Mutating a nanobody against a DUF4258 protein

The starting design is a 115-residue nanobody that meets its target with all three CDR loops and part of its framework. The target is a DUF4258 domain-containing protein from Desulfonatronovibrionaceae, possibly just one domain of it.

Target sequence: MSPKPVTIIPIARKKLSQRGVDESMVFETIQEPDQLVEGTKGRAVAQRKYFFDDTIYLLRVVYEEEDNQLTVITGYFTSQVSRYWEEQQHED

Starting design: QVQLVESGGGLVQAGGSLRLSCAASGFTSRIHEMAWYRQAPGKEREWVAAIGTSFGYTKYADSVKGRFTISRDNAKNTVYLQMNSLKPEDTAVYYCYVLSRGKYWGQGTQVTVSA

Predicted structure:
């Protein structure tokens, strides 16, 4: 069975481009998140840590999921990792 | 009504194996992730393993990596935790977790590993 298709809607693609978010990182974050958390309006948020510029950033990808596709709504990096990281004890 | 029903806990000697199950029912929104957590007496609850429902990713805490395997049955919304090479340190109440529209927890199943 093929993986569920992931669609980036045009306005999300524009926002990602304006924020310098590589779409390959968006797909990686959805397919292998560090954490999957609940967002607003019934949306899920996939989030994954990335290391660049000597700083840990959290890529947060907001998406909606349907039976036959997953739709990316938006995505952004934040250095405020502790604000969004769920209180879970992880041993990486 | 949303229900998470854990089973498969029990008493086992160190080096032994157990298989935990969690059947999820009553969800009207998509389940995004299923996971296992555990809590030993006097300790905080800790994450053990997680499995994604769409892409099938699996993740493990370092303390269980190589010994535990998480899996699921899509048709039954059931998640499993195969626990091998058990140690006394694995003694805890194991909780099923589901992320859907909200966070959902099971009642827990006791695992006791004797030396």
């Amino acid at each position: 069975m093929s993986p569920k298709p992931v669609t980036i809607i045009p306005i999300a693609r524009k926002k990602l481009s304006q924020r310098g978010v590589d779409e390959s990182m968006v797909f990686e974050t959805i397919q292998e998140p560090d954490q999957l958390v609940e967002g607003t309006k019934g949306r899920a948020v996939a989030q994954r840590k990335y290391f660049f510029d000597d700083t840990i950033y959290l890529l947060r990808v907001v998406y909606e999921e349907e039976d036959n596709q997953l739709t990316v709504i938006t995505g952004y990096f934040t250095s405020q990792v502790s604000r969004y990281w769920e209180e879970q004890q992880h041993e990486d | 009504q949303v229900q998470l029903v854990e089973s498969g806990g029990g008493l086992v000697q160190a080096g032994g194996s157990l298989r935990l199950s969690c059947a999820a029912s009553g969800f009207t929104s998509r389940i995004h992730e299923m996971a296992w957590y555990r809590q030993a007496p006097g300790k905080e609850r800790e994450w053990v393993a997680a499995i994604g429902t769409s892409f099938g990713y699996t993740k493990y805490a370092d303390s269980v990596k190589g010994r535990f395997t998480i899996s699921r049955d899509n048709a039954k919304n059931t998640v499993y935790l195969q626990m091998n090479s058990l140690k006394p340190e694995d003694t805890a109440v194991y909780y099923c977790y589901v992320l859907s529209r909200g966070k959902y927890w099971g009642q827990g199943t006791q695992v006791t590993v004797s030396a």

Numbering runs sequentially along each chain, not by an antibody scheme. The binder's CDR1 lies against target E65 and its neighbors. CDR2 reaches from target P3 and V6 across to P33 and D34, CDR3 rests on the strand from L36 to E38, and framework W47 meets the target's tail. All structures and binding outcomes here come from a model, and none is measured. Mutations are always in the binder, and each design is compared with the best so far, called the parent sequence.

1. Q: Binder Y57 in CDR2 rests on target P33, and L99 in CDR3 covers target L36, V37 and E38. Does Y57→F/L99→K disrupt association?

A: Yes, predicted association is disrupted, and the model cannot place the binder reliably. A charged lysine may suit the nonpolar L36 and V37 poorly, though the lost tyrosine hydroxyl could also matter.

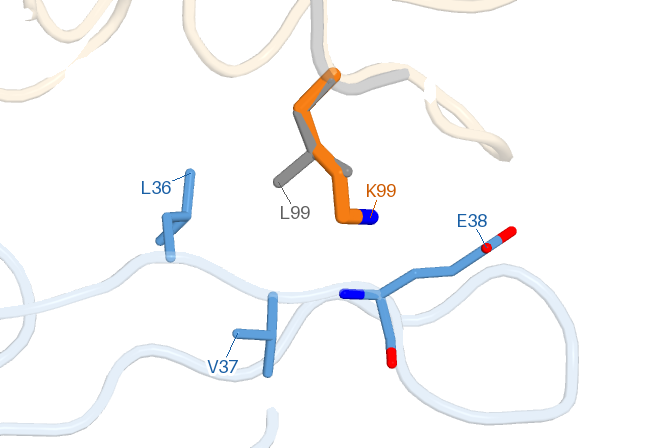
L99→K beside target L36, V37 and E38, with the old side chain gray, the new one orange and target residues blue. Each close-up shows one of several predicted models, with close polar atoms joined by dashes; the text counts only contacts that most of the models share.

2. Q: Binder Y57 touches target P33, while R101 only grazes target E38, K41 and G42. Does Y57→F/R101→F give the target a stronger partner?

A: No, a weaker one is predicted, with no dependable pose. Phenylalanine keeps the ring at 57, so the cost may lie in the missing hydroxyl or the changes in charge and shape at 101.

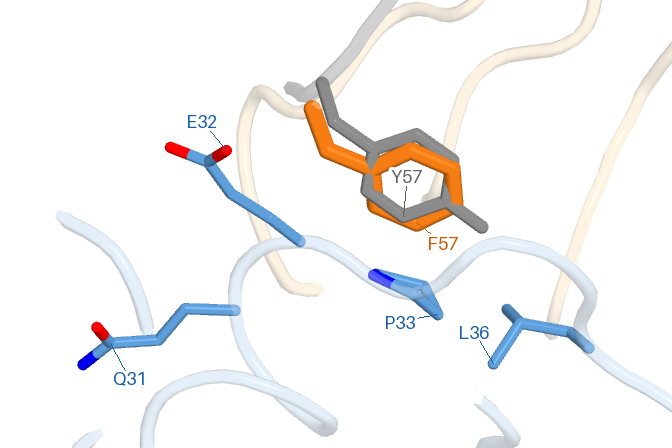
Y57→F near target Q31, P33 and L36.

3. Q: Binder R30 contacts target E65 and E66 and forms a salt bridge with D67, but sits near the like-charged K4. Binder H32 touches target A44 and hydrogen-bonds to E65. If I introduce R30→T/H32→S, does binding go down?

A: Yes, it drops in the prediction, and the placement becomes uncertain. Two short side chains may leave this acidic stretch poorly covered.

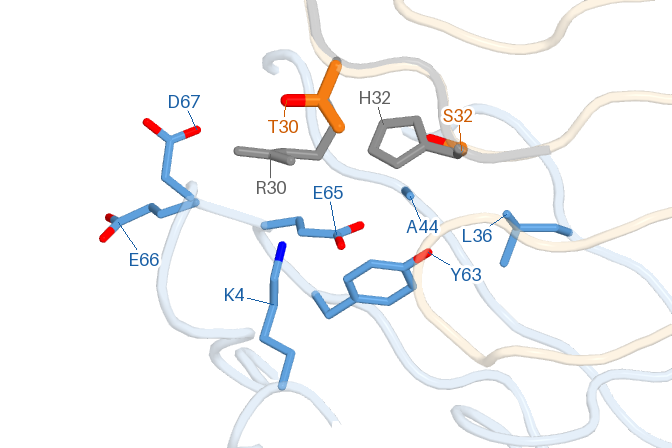
R30→T/H32→S near target A44, E65, E66 and D67.

4. Q: Binder K59 lies against target D34 and hydrogen-bonds to the backbone of P33 and D34. Does K59→L disrupt association?

A: Yes, modelled association suffers, and no clear pose emerges. Leucine's side chain can neither donate hydrogen bonds nor complement an aspartate's charge, which probably explains the loss.

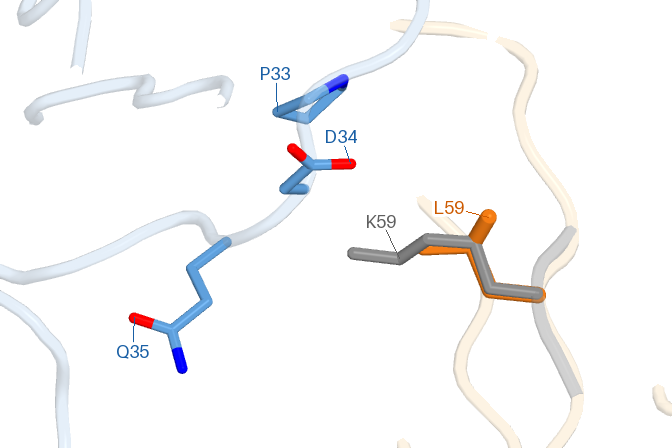
K59→L beside target P33 and D34.

5. Q: Binder R30 holds target E65, E66 and D67, while T53 in CDR2 has no lasting target contact. Does R30→K/T53→V make a stronger partner?

A: Yes, a stronger one is predicted, and this becomes the parent sequence. Binder K30 keeps only the E65 contact and remains near target K4, while V53 still makes no steady contact. Binder S54 gains a hydrogen bond to target K4. Binder E46 no longer sits near the like-charged target E91, but W47 loses target H90 and F55 loses P3. The D67 salt bridge appears dispensable, and neither mutation can take sole credit.

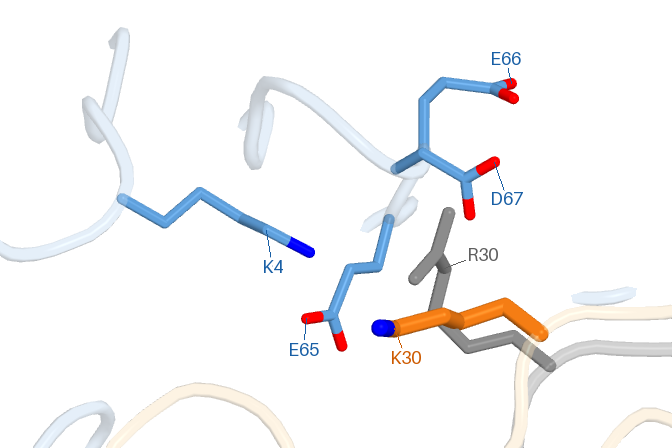
R30→K near target K4, E65, E66 and D67.

6. Q: Binder L99 spans target L36, V37 and E38. With L99→H, does binding go down?

A: Yes, computed binding falls, and the model finds no convincing arrangement. A flat, polar ring probably fits this strand less well than leucine's branched hydrocarbon.

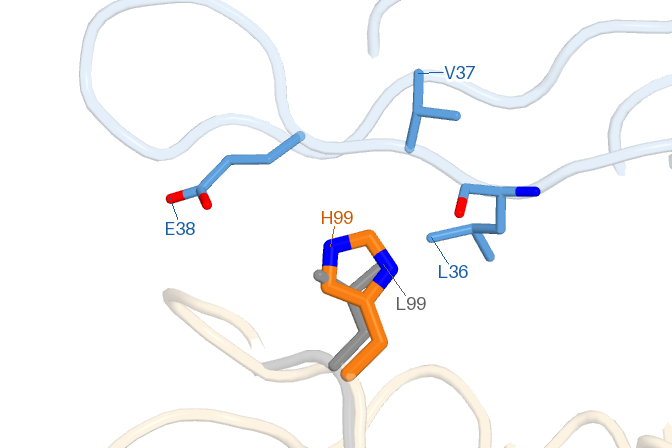
L99→H beside target L36, V37 and E38.

7. Q: Binder K30 touches target E65 and lies close to target K4. Does K30→P disrupt association?

A: No, predicted association is promoted, and P30 joins the parent sequence. The proline contacts target E65 and E66, and binder F55 regains target P3. Removing a positive charge near K4 probably helps, and proline may also steady the loop.

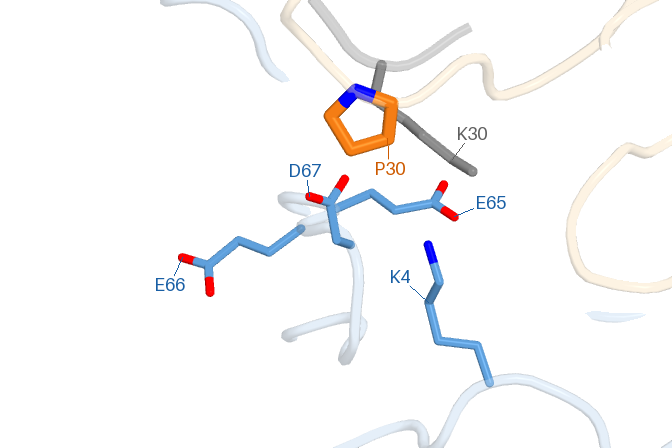
K30→P near target K4, E65 and E66.

8. Q: Binder H32 lies against target A44 and E65 and hydrogen-bonds to the latter. Does H32→Y give the target a stronger partner?

A: No, a far weaker one is predicted. The tyrosine touches target A44, Y63 and E65 and hydrogen-bonds to the backbone of G42 and E65. However, binder P30 loses target E66, and K103 loses its contact with target E38. The larger ring may be hard to accommodate in this loop as it stands, though the contacts hardly explain so large a drop.

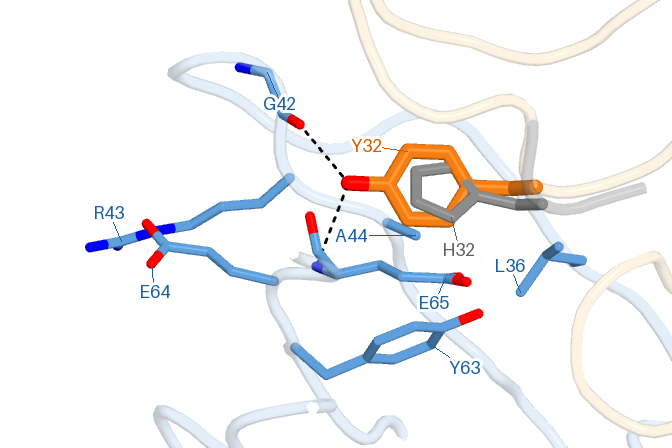
H32→Y among target G42, A44, Y63 and E65.

9. Q: Binder Y57 covers target P33, and K59 hydrogen-bonds to the backbone of target D34. If I introduce Y57→I/K59→L, does binding go down?

A: Yes, it drops sharply in the model, leaving no trustworthy pose. K59→L is already unfavorable alone in design 4, and losing the ring over P33 may add to the damage.

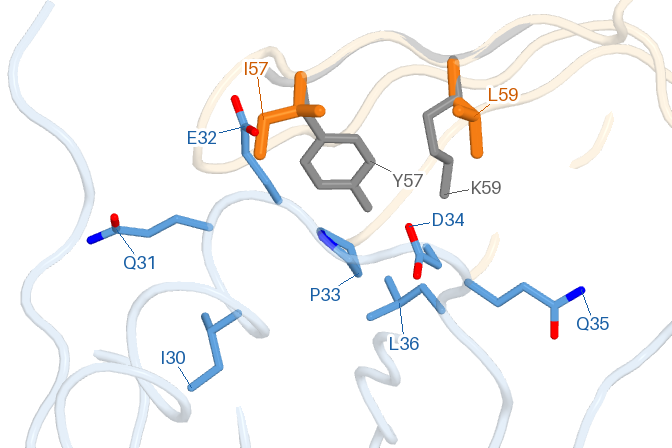
Y57→I/K59→L near target P33 and D34.

10. Q: Binder P30 meets target E65 and E66, and K103 in CDR3 leans on target E38. Does P30→I/K103→F disrupt association?

A: Yes, association is predicted to weaken. The isoleucine keeps both contacts and adds target D67, but the phenylalanine only brushes E38. Losing proline's rigidity, or a positive charge beside a glutamate, may outweigh the extra contact.

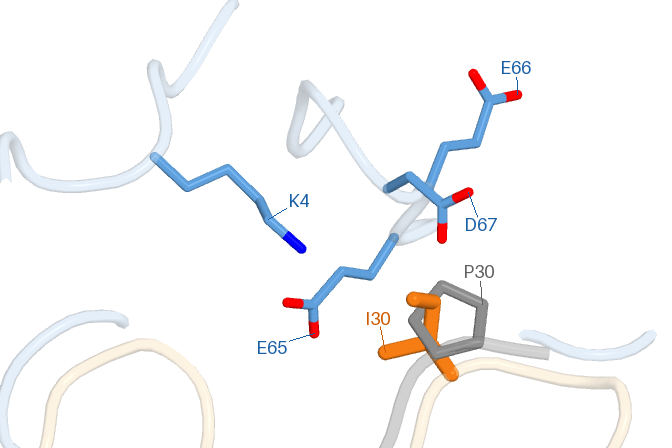
P30→I beside target E65, E66 and D67.

11. Q: Binder F55 nestles among target P3, V6, I30, Q31 and L70, with Y57 nearby on target P33. Does F55→M/Y57→L make a stronger partner?

A: No, the model expects a much weaker one and cannot settle on a pose. Both replacements are hydrophobic, which suggests that ring shape matters at one or both sites.

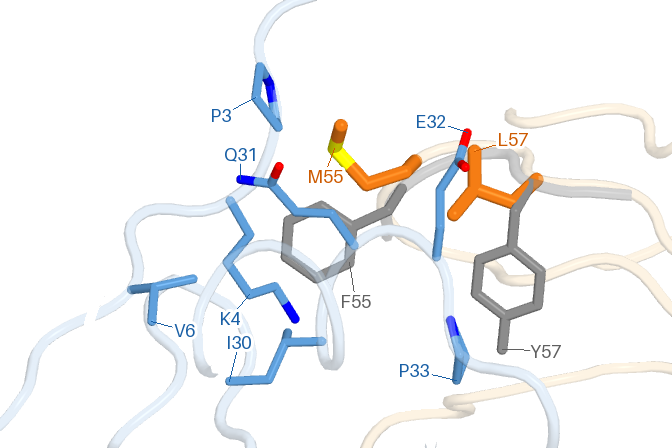
F55→M/Y57→L near target P3, V6, I30, Q31 and P33.

12. Q: Binder Y57 sits on target P33, and L99 on target L36 through E38. With Y57→K/L99→E, does binding go down?

A: Yes, predicted binding falls steeply, with no reliable placement. Both mutations bring charge to largely nonpolar contacts, and the new glutamate may also repel target E38.

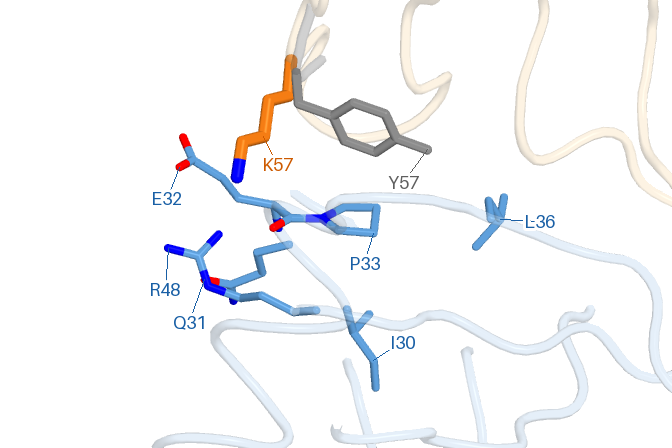
Y57→K near target Q31, P33 and L36.

13. Q: Binder Y57 contacts target P33, while G102 in CDR3 now just skims target E38. Does Y57→K/G102→D disrupt association?

A: Yes, modelled association is severely disrupted, and the pose is unresolved. Lysine offers P33 no flat face, while aspartate could repel E38 or restrict a turn that favors glycine.

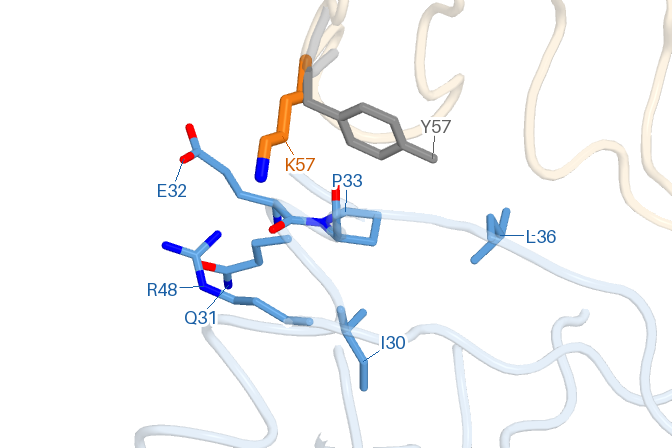
Y57→K with target I30, P33 and R48.

14. Q: Binder S54 touches target K4 and hydrogen-bonds to E65, while F55 fills the patch around target V6, I30 and L70. Does S54→T/F55→S give a stronger partner?

A: No, a far weaker one is predicted, without a credible pose. Threonine keeps a hydroxyl, so stripping the ring from that hydrophobic patch is the likelier cause, although neither mutation is tested alone.

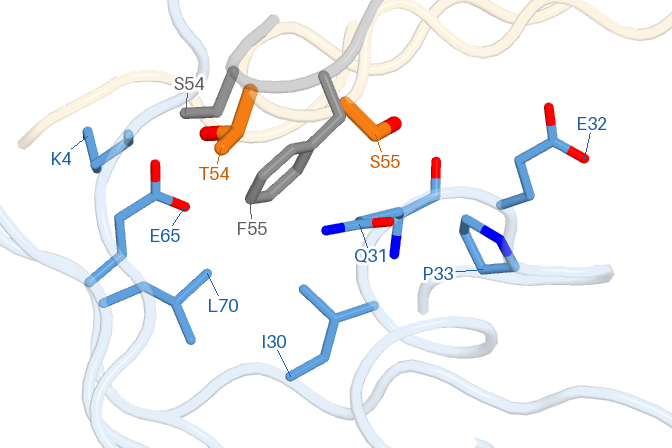
S54→T/F55→S near target K4, I30, E65 and L70.

15. Q: Binder Y57 lies against the ring of target P33. If I introduce Y57→N alone, does binding go down?

A: Yes, computed binding drops heavily. The asparagine makes only glancing contact with target Q31 and P33, and binder K103 loses target E38. This single mutation shows that position 57 matters, probably because a small amide cannot cover proline as an aromatic ring does.

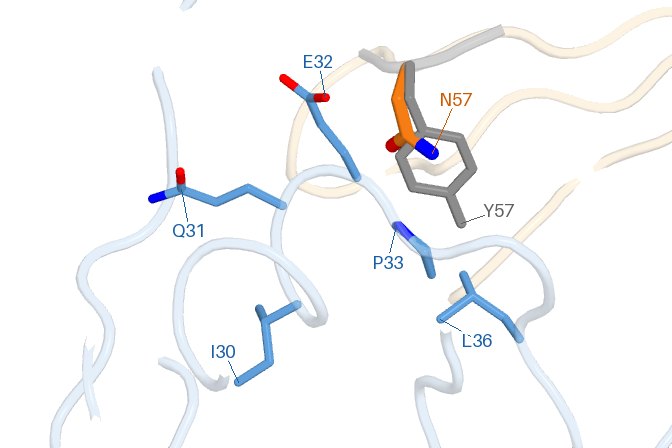
Y57→N beside target Q31 and P33.

16. Q: Binder Y57 rests on target P33, and G102 lightly meets target E38. Does Y57→D/G102→L disrupt association?

A: Yes, the predicted disruption is large, and the binder's position is unclear. Aspartate probably shares asparagine's shortcomings while adding charge near target D34, and leucine may crowd CDR3.

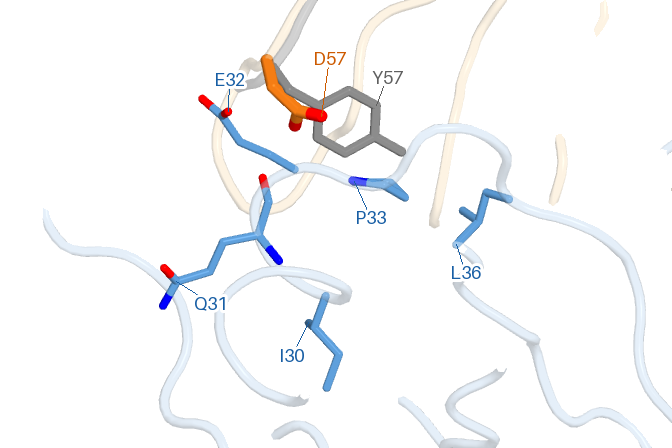
Y57→D near target Q31, P33 and L36.

17. Q: Binder Y57 covers target P33, and L99 covers target L36, V37 and E38. Does Y57→G/L99→F make a stronger partner?

A: No, a much weaker one is expected, and no firm pose results. Glycine leaves no side chain to meet P33. Phenylalanine may be too bulky at 99, but this pairing cannot establish that.

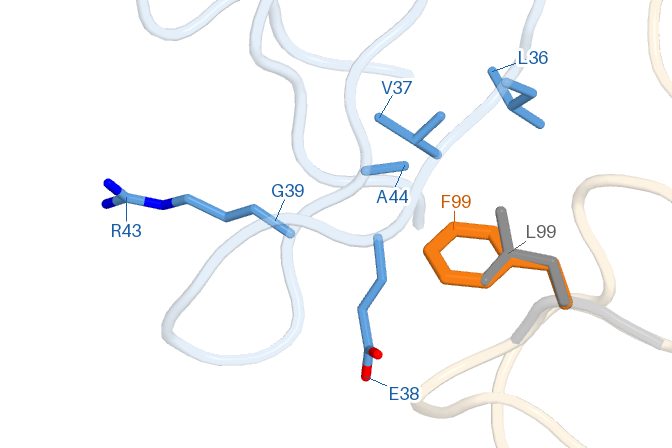
L99→F beside target L36, V37 and E38.

18. Q: Binder S29 in CDR1 has no persistent target contact, while H32 touches target A44 and hydrogen-bonds to E65. With S29→G/H32→Y, does binding go down?

A: No, it goes up in the prediction, and both mutations enter the parent sequence. The tyrosine lies against target A44, Y63, E64 and E65 and hydrogen-bonds to the E65 backbone. Binder P30 loses target E66, and G29 has no steady contact of its own. Design 8 differs only in keeping S29, so glycine is what makes the tyrosine acceptable, perhaps by letting the loop bend to seat the ring.

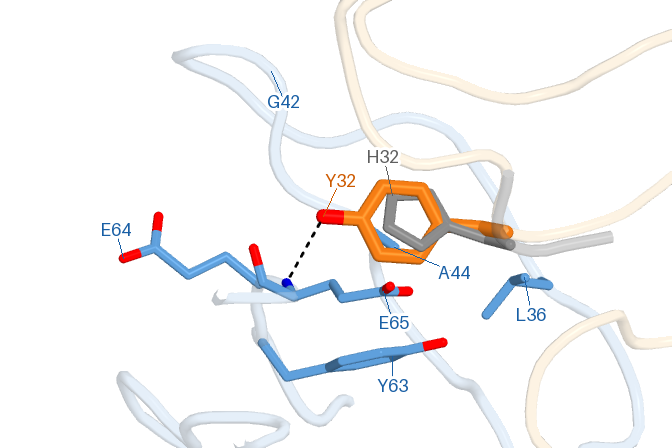
H32→Y among target A44, Y63, E64 and E65.

19. Q: Binder P30 touches target E65, and L99 lies along target L36 through E38. Does P30→M/L99→N disrupt association?

A: Yes, predicted association is badly disrupted, and the model offers no secure pose. Asparagine gives up hydrophobic contact with the strand, and methionine may loosen CDR1. Their separate effects are unknown.

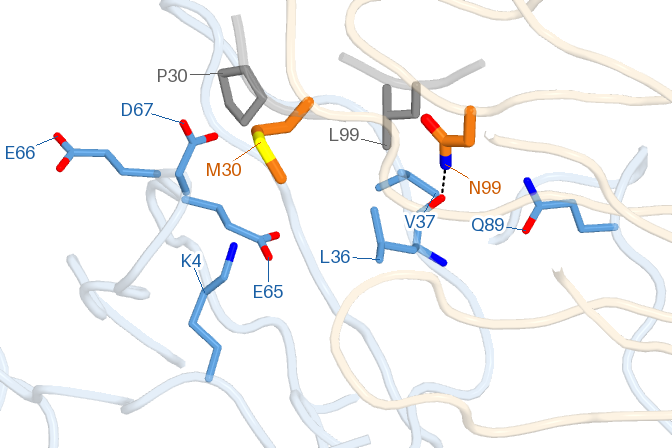
P30→M/L99→N near target L36, V37, E65 and E66.

The best design overall is design 18, which carries S29→G/R30→P/H32→Y/T53→V relative to the start. It is predicted to bind far better than the starting design, with moderate confidence in the interface.

Final design: QVQLVESGGGLVQAGGSLRLSCAASGFTGPIYEMAWYRQAPGKEREWVAAIGVSFGYTKYADSVKGRFTISRDNAKNTVYLQMNSLKPEDTAVYYCYVLSRGKYWGQGTQVTVSA

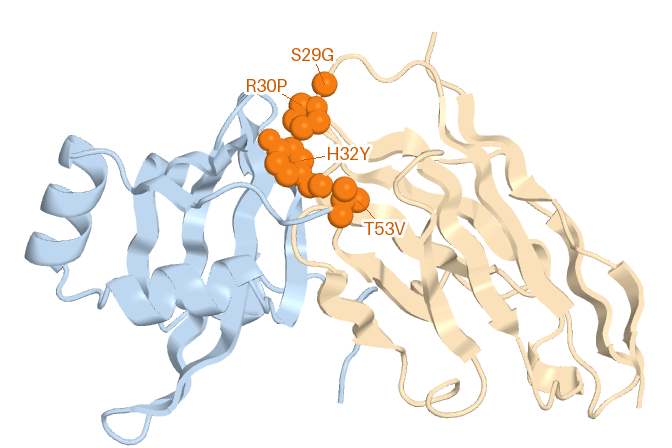
The final complex, with the target pale blue, the binder pale orange and side chains that differ from the start as orange spheres.

What does this target want from a binder? The predictions favor keeping the aromatic pair in CDR2: F55 in the patch formed by target P3, V6, I30, Q31 and L70, and Y57 over target P33. They favor a hydrogen-bond donor, binder K59, at target P33 and D34, and a branched hydrophobic side chain, L99, on target L36 through E38. Single mutations support the choices at 57, 59 and 99, while the case for F55 rests on paired ones.

In CDR1, the predictions favor proline over lysine at 30, near target K4 and E65. They favor tyrosine at 32 against target A44 and Y63 through E65, provided glycine at 29 accompanies it. The final model also has binder K103 touching target E38 and forming a salt bridge with E86, and W47 along the target's tail from Q88 to E91.

The predictions argue against small, polar or charged replacements for the CDR2 rings, polar or charged residues at 99, and leucine at 59. They also give little reason to chase added contacts, since designs 8 and 10 gain some and still fare worse.